Nanobody mutants against a Toprim domain-containing protein from Bacillales

Target sequence: MTVEKCIIVEGRSDMLKLAPIISEDVQIVCTNGTISEDALLELIEPYEECKLYTFFDADKSGERLRNLTKRIYSEAVHLLIPRTYIEVANVPSKVLAQRLREARFSVHKRYLV

Starting nanobody, numbered sequentially along the chain: EVQLLESGGGLVQPGGSLRLSCAASGFTFSEDLMYWVRQAPGKGPEWVSTISDSGKVRYYADSVKGRFTISRDNSKNTLYLQMNSLRAEDTAVYYCAKDDDADGNLDSDYRGQGTLVTVSS

All structures and binding outcomes here are computational predictions, and none has been measured.

1. The first mutant, S52L/V57F, changes CDR2 of the starting nanobody, which serves as the initial working design. The start cannot be placed reliably on the target, so the contacts of S52 and V57 are unknown. Scoring places the mutant below the working design in predicted binding. Its own placement is also uncertain, leaving no contacts to explain why the two larger hydrophobic side chains fare worse. Neither is kept.

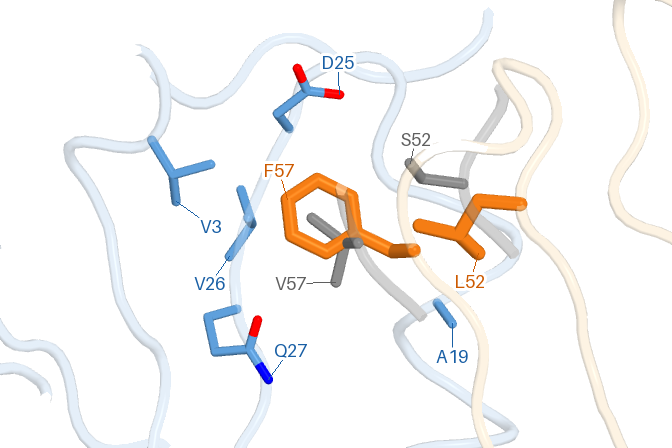
S52L/V57F near target V3, A19, D25, V26 and Q27, with old side chains in gray, new ones in orange and target residues in blue. The close-ups each come from a single predicted structure, whose polar contacts are dashed; the text follows the consensus of the predictions, so the two can differ.

2. S52N replaces the same serine, whose partners are unknown, with an amide. Carrying S52N, the binder is predicted to be greatly improved in binding. It now has a defined pose, in which N52 hydrogen bonds to D25 in a target loop. Asparagine reaches farther than serine and, unlike leucine, can donate a side-chain hydrogen bond, which probably suits it to this acidic partner. This mutant becomes the working design.

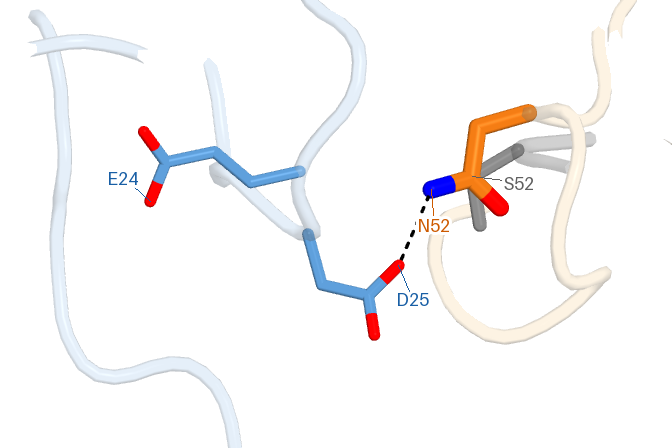
S52N with target E24 and D25.

3. D101L/A102P alters CDR3, where D101 lies against target R110 and Y111 and forms a salt bridge with the arginine, while A102 has no lasting contact. As far as predicted binding goes, the pair is beneficial. L101 has no consistent partner, P102 only grazes target L16, and binder D99 loses a hydrogen bond to target Y111. These contacts do not explain the gain, although proline may stiffen the loop. Both edits are carried forward.

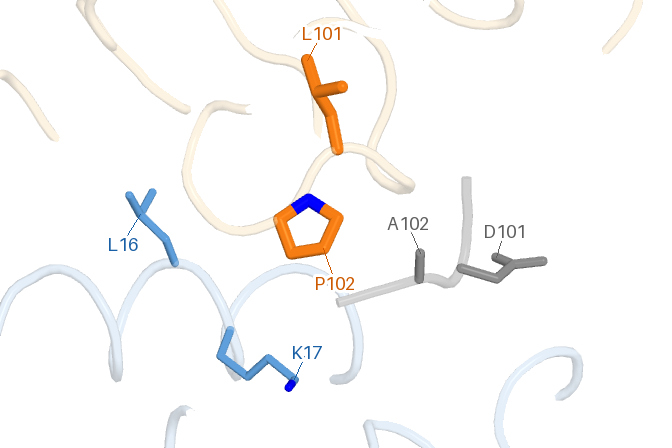
D101L/A102P with target L16 and K17, the old binder laid onto the new pose.

4. D32Y changes a CDR1 aspartate that forms a salt bridge with R110, on a target helix. With D32Y in place, the binder is expected to outperform the working design. Y32 rests against R110, while binder D53 gains a hydrogen bond to target H108 and no longer sits close to the like charge of target D25. An aromatic ring offers arginine a broad surface, and this arrangement may also seat CDR2 better. The edit is kept.

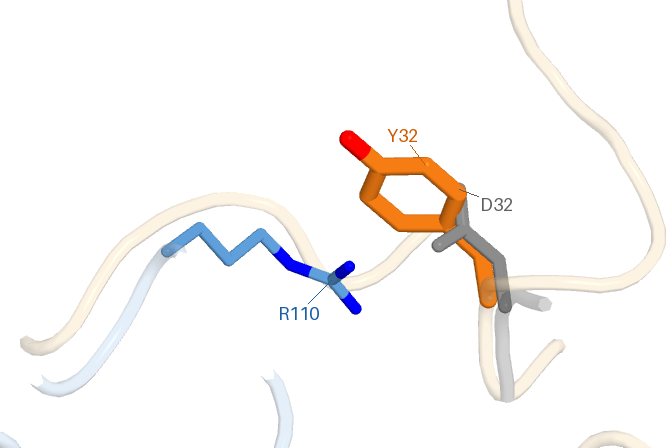
D32Y with target R110.

5. R58K/D99V combines an edit in CDR2, where R58 makes no sustained contact, with one in CDR3, where D99 lies against target P20. The predicted result is improved binding. K58 remains unengaged, and V99 still meets P20. Valine plausibly suits the nonpolar proline ring better than a carboxylate does, but the contributions of the two edits cannot be separated. Both enter the working design.

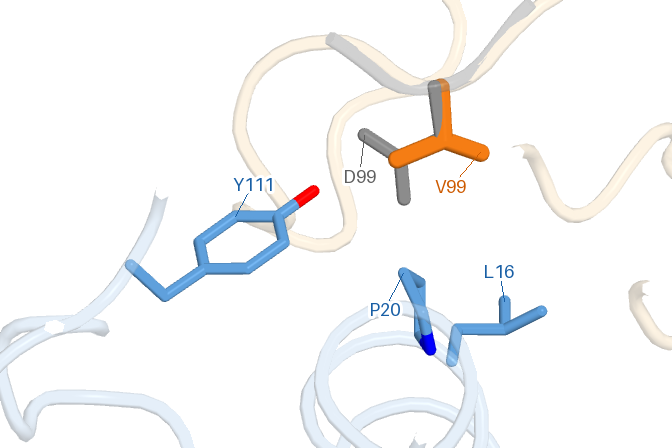
D99V with target L16, P20 and Y111.

6. T50M/D100W replaces a CDR2 threonine that just brushes target L16 and a CDR3 aspartate with a backbone hydrogen bond to target Y111. Computed binding places the mutant above the working design. M50 fits against target M15, L16 and A19, and W100 against L16. Binder Y59 gains a hydrogen bond to the backbone of target V26, while V99 leaves target P20. Fuller coverage of a hydrophobic helix face is the likely benefit of the pair, and both edits are retained.

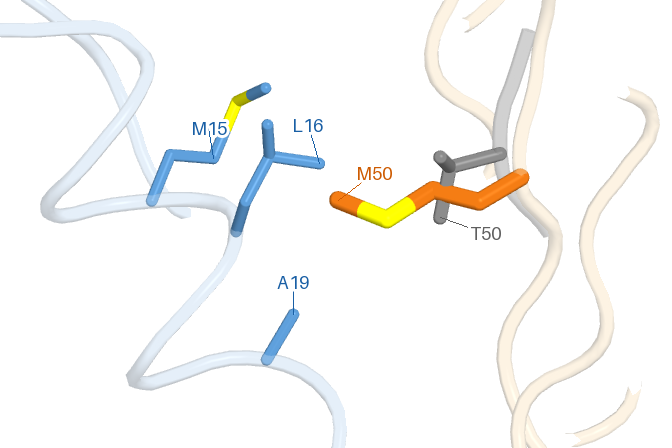
T50M with target M15, L16 and A19.

7. K56R exchanges a CDR2 lysine that lies along target D25 and forms a salt bridge with it. Carrying K56R, the binder is essentially unchanged in predicted binding. Arginine preserves both interactions and also reaches target M1, a contact at the end of the chain that seems to add little. The working design keeps K56.

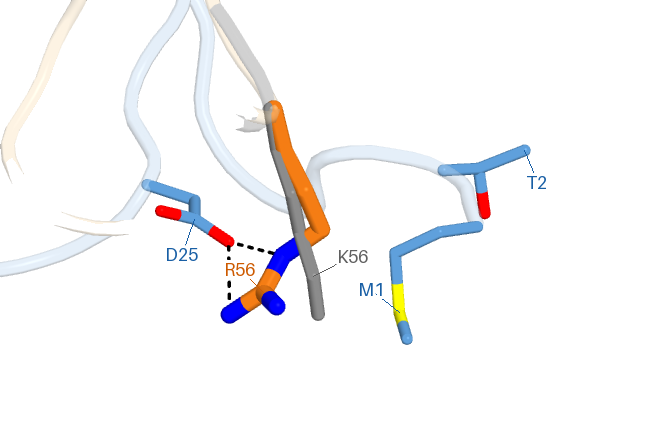
K56R with target M1, T2 and D25.

8. Y32E/N52S replaces the ring resting on target R110 and the amide bonded to target D25. For modelled binding, the combination is strongly detrimental. E32 forms a salt bridge with R110, but S52 scarcely reaches D25. Binder E31 loses its backbone hydrogen bonds to target H108 and R110, binder L33 comes off target P20, and binder D53 nears the negative charge of D25. The new ion pair apparently cannot offset this wider loosening, and the mutant is set aside.

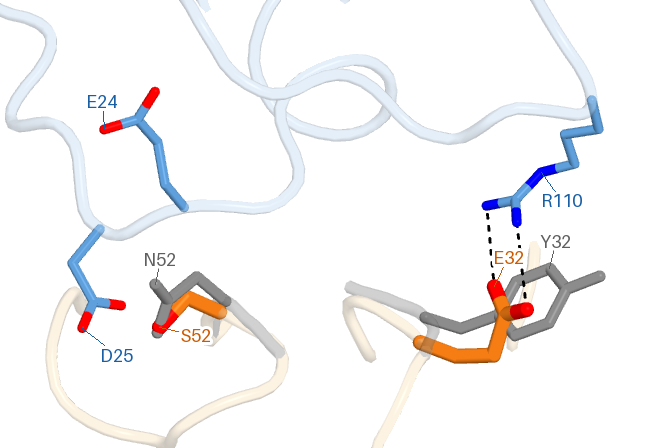
Y32E/N52S with target E24, D25 and R110.

9. S54K/V57T alters CDR2, where S54 hydrogen bonds to target D25 and V57 lies across target D25, V26 and Q27. With these edits in place, the binder is predicted to fall far short of the working design. K54 bonds instead to the backbone of target S23, T57 only skims target V3 and the valine's former partners, and binder K56 loses its salt bridge. A weakened hold around D25 is the likely cause, though either edit could be responsible. Neither is adopted.

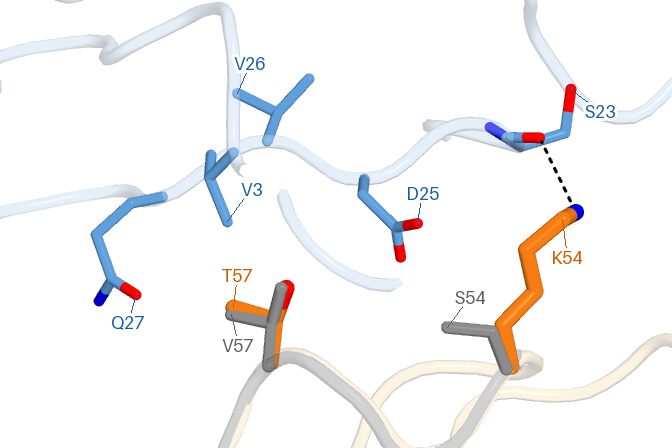
S54K/V57T with target V3, S23, D25, V26 and Q27.

10. Y32D/S54D puts aspartates in place of the tyrosine on target R110 and the serine bonded to target D25. The predicted result is much poorer binding. D32 makes a salt bridge with R110, but binder D54 and D53 both sit near D25, where repulsion is likely. As in mutant 8, which also has an acid at position 32, binder E31 loses both backbone bonds and L33 parts from target P20. The working design stands.

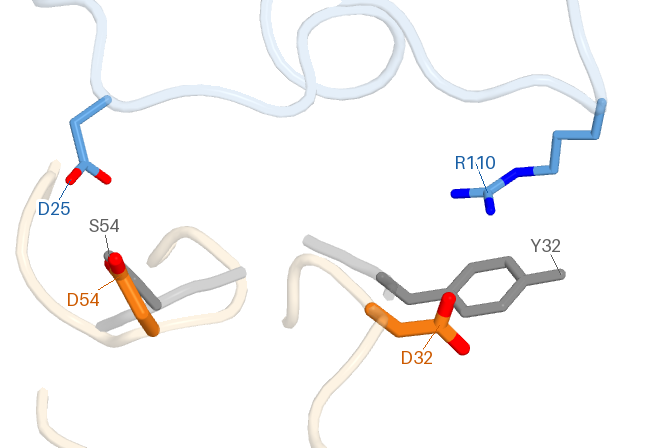
Y32D/S54D with target D25 and R110.

11. D53S shortens the CDR2 residue that hydrogen bonds to H108, in a target loop. Scoring puts its predicted binding about level with that of the working design. S53 makes only glancing contact with target S23 and H108. The hydrogen bond may be worth little, or its loss may be balanced by removing a negative charge from the neighborhood of target D25. D53 stays.

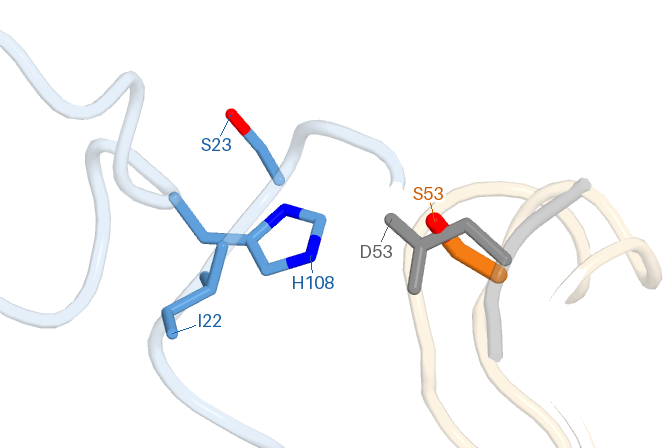
D53S with target I22, S23 and H108.

12. D53Q gives the same partner of target H108 a longer, neutral side chain. Carrying D53Q, the binder is impaired in predicted binding relative to the working design. Q53 bonds to both H108 and the backbone of target I22. However, binder E31 loses its backbone bond to target R110, and binder Y59 loses its bond to the backbone of target V26. Since serine is tolerated, the cost probably comes from accommodating extra length rather than from losing charge. The edit is dropped.

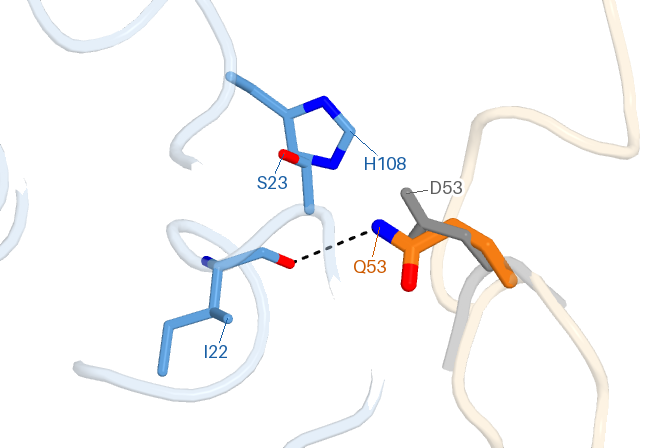
D53Q with target I22, S23 and H108.

13. Y32E/Y35V replaces two CDR1 tyrosines: Y32 leans on target R110, and Y35 lightly touches target L16 and P20. As far as computed binding goes, the pair is highly detrimental. E32 forms a salt bridge with R110, and V35 has no stable contact. Binder E31 loses both backbone bonds, and D53 its bond to target H108. The E31 losses recur in all three mutants that introduce an acid at position 32, which suggests that the ring helps position the neighboring backbone, although each carries a second edit. Both tyrosines stay.

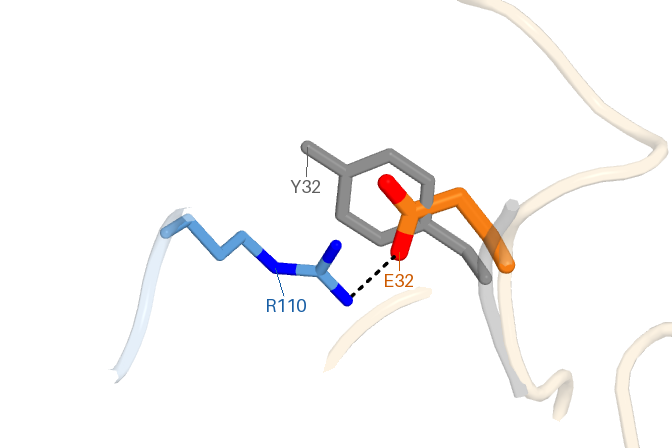
Y32E with target R110.

14. K56N substitutes a neutral amide for the lysine that contacts target D25 and pairs with its charge. With K56N in place, the binder is expected to roughly match the working design. N56 still lies against D25 and now hydrogen bonds to it. Taken with K56R, this suggests that a polar contact is sufficient here, with or without a positive charge. The edit is not carried forward.

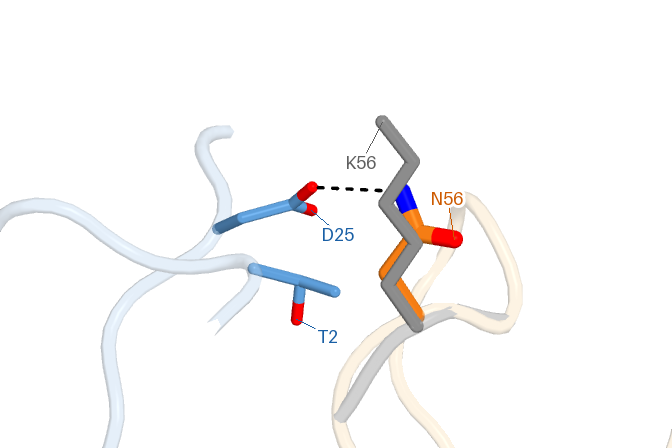
K56N with target T2 and D25.

15. S54D/V57A changes the serine bonded to target D25 and the valine spanning target D25 to Q27. The prediction is for far poorer binding. The mutant cannot be placed on the target with confidence, so its contacts are unknown. Judging from the working design, an acid at position 54 could repel D25, and alanine would cover less surface than valine. Both edits are discarded.

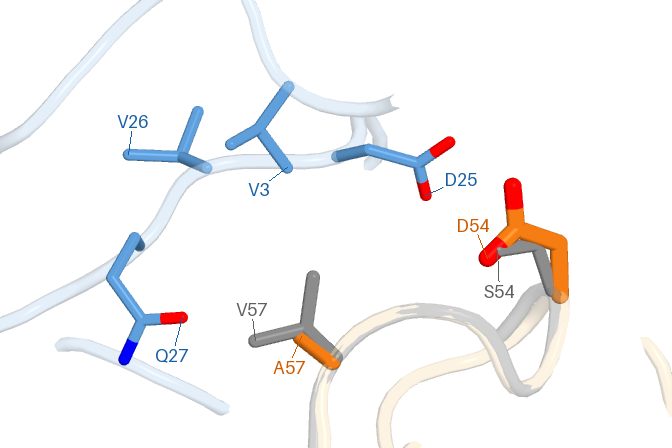
S54D/V57A laid onto the earlier design's pose, with target V3, D25, V26 and Q27.

16. L33D changes a CDR1 leucine seated against A19 and P20 on a target helix. Modelled binding places it far below the working design. D33 hardly meets either residue, binder M50 comes away from target M15, binder E31 loses both backbone bonds, and binder D53 approaches the like charge of target D25. A carboxylate is costly to bury against nonpolar side chains, and the mismatch seems to unsettle much of the interface. L33 is retained.

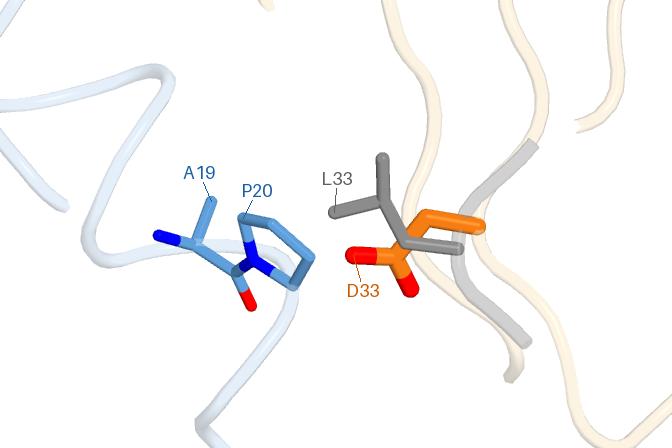
L33D with target A19 and P20.

17. N52S/N105D replaces the asparagine bonded to target D25 and a CDR3 asparagine with no persistent contact. Carrying both edits, the binder is predicted to bind less well than the working design. S52 only grazes D25, and D105 remains without a partner. The lost hydrogen bond is the likelier cause, in line with mutant 2, although an effect of N105D cannot be excluded. Neither edit is kept.

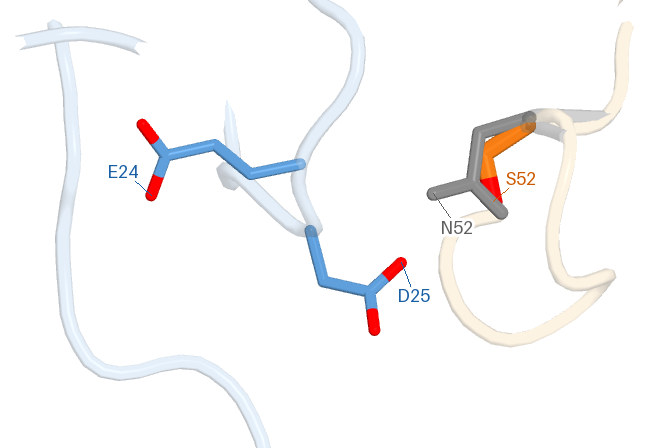
N52S with target E24 and D25.

The best design overall is mutant 6, which carries D32Y/T50M/S52N/R58K/D99V/D100W/D101L/A102P relative to the start. Its interface is modelled with confidence, and its predicted binding is far better than that of the starting nanobody.

Final sequence: EVQLLESGGGLVQPGGSLRLSCAASGFTFSEYLMYWVRQAPGKGPEWVSMINDSGKVKYYADSVKGRFTISRDNSKNTLYLQMNSLRAEDTAVYYCAKVWLPDGNLDSDYRGQGTLVTVSS

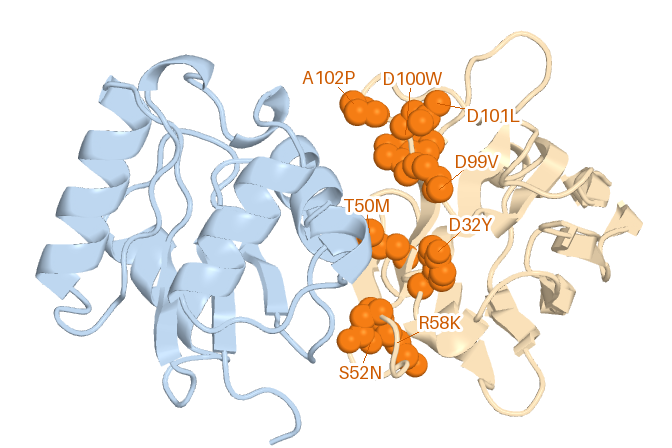
The whole final complex, with the target in pale blue, the binder in pale orange and side chains that differ from the start as orange spheres.

Against this target, the predictions favor a binder that surrounds target D25 with hydrogen bond donors. Binder N52 has the clearest support, from a large gain as a single edit, and S54 bonds to the same aspartate. Position 56 accepts lysine, arginine or asparagine about equally. Alongside these, binder V57 covers target D25 to Q27, while binder Y59 lies against target M15 and I28 and bonds to the backbone of V26 and I28.

On the target helix running from R12 to P20, the predictions favor hydrophobic side chains, supplied by binder L33, M50, W100 and the framework residue W47. At target R110 they prefer tyrosine at position 32 to an acid, even though the acid makes a salt bridge, and they favor keeping the backbone of binder E31 bonded to target H108 and R110. Position 53, beside H108, is best kept short, as aspartate or serine.

The predictions disfavor aspartate at binder position 33, acids at 32 and glutamine at 53. Charged residues at 54 and replacements for V57 also look unfavorable, though they appear only in paired edits. An added salt bridge or hydrogen bond does not improve predicted binding here when it comes at the expense of contacts elsewhere in the interface.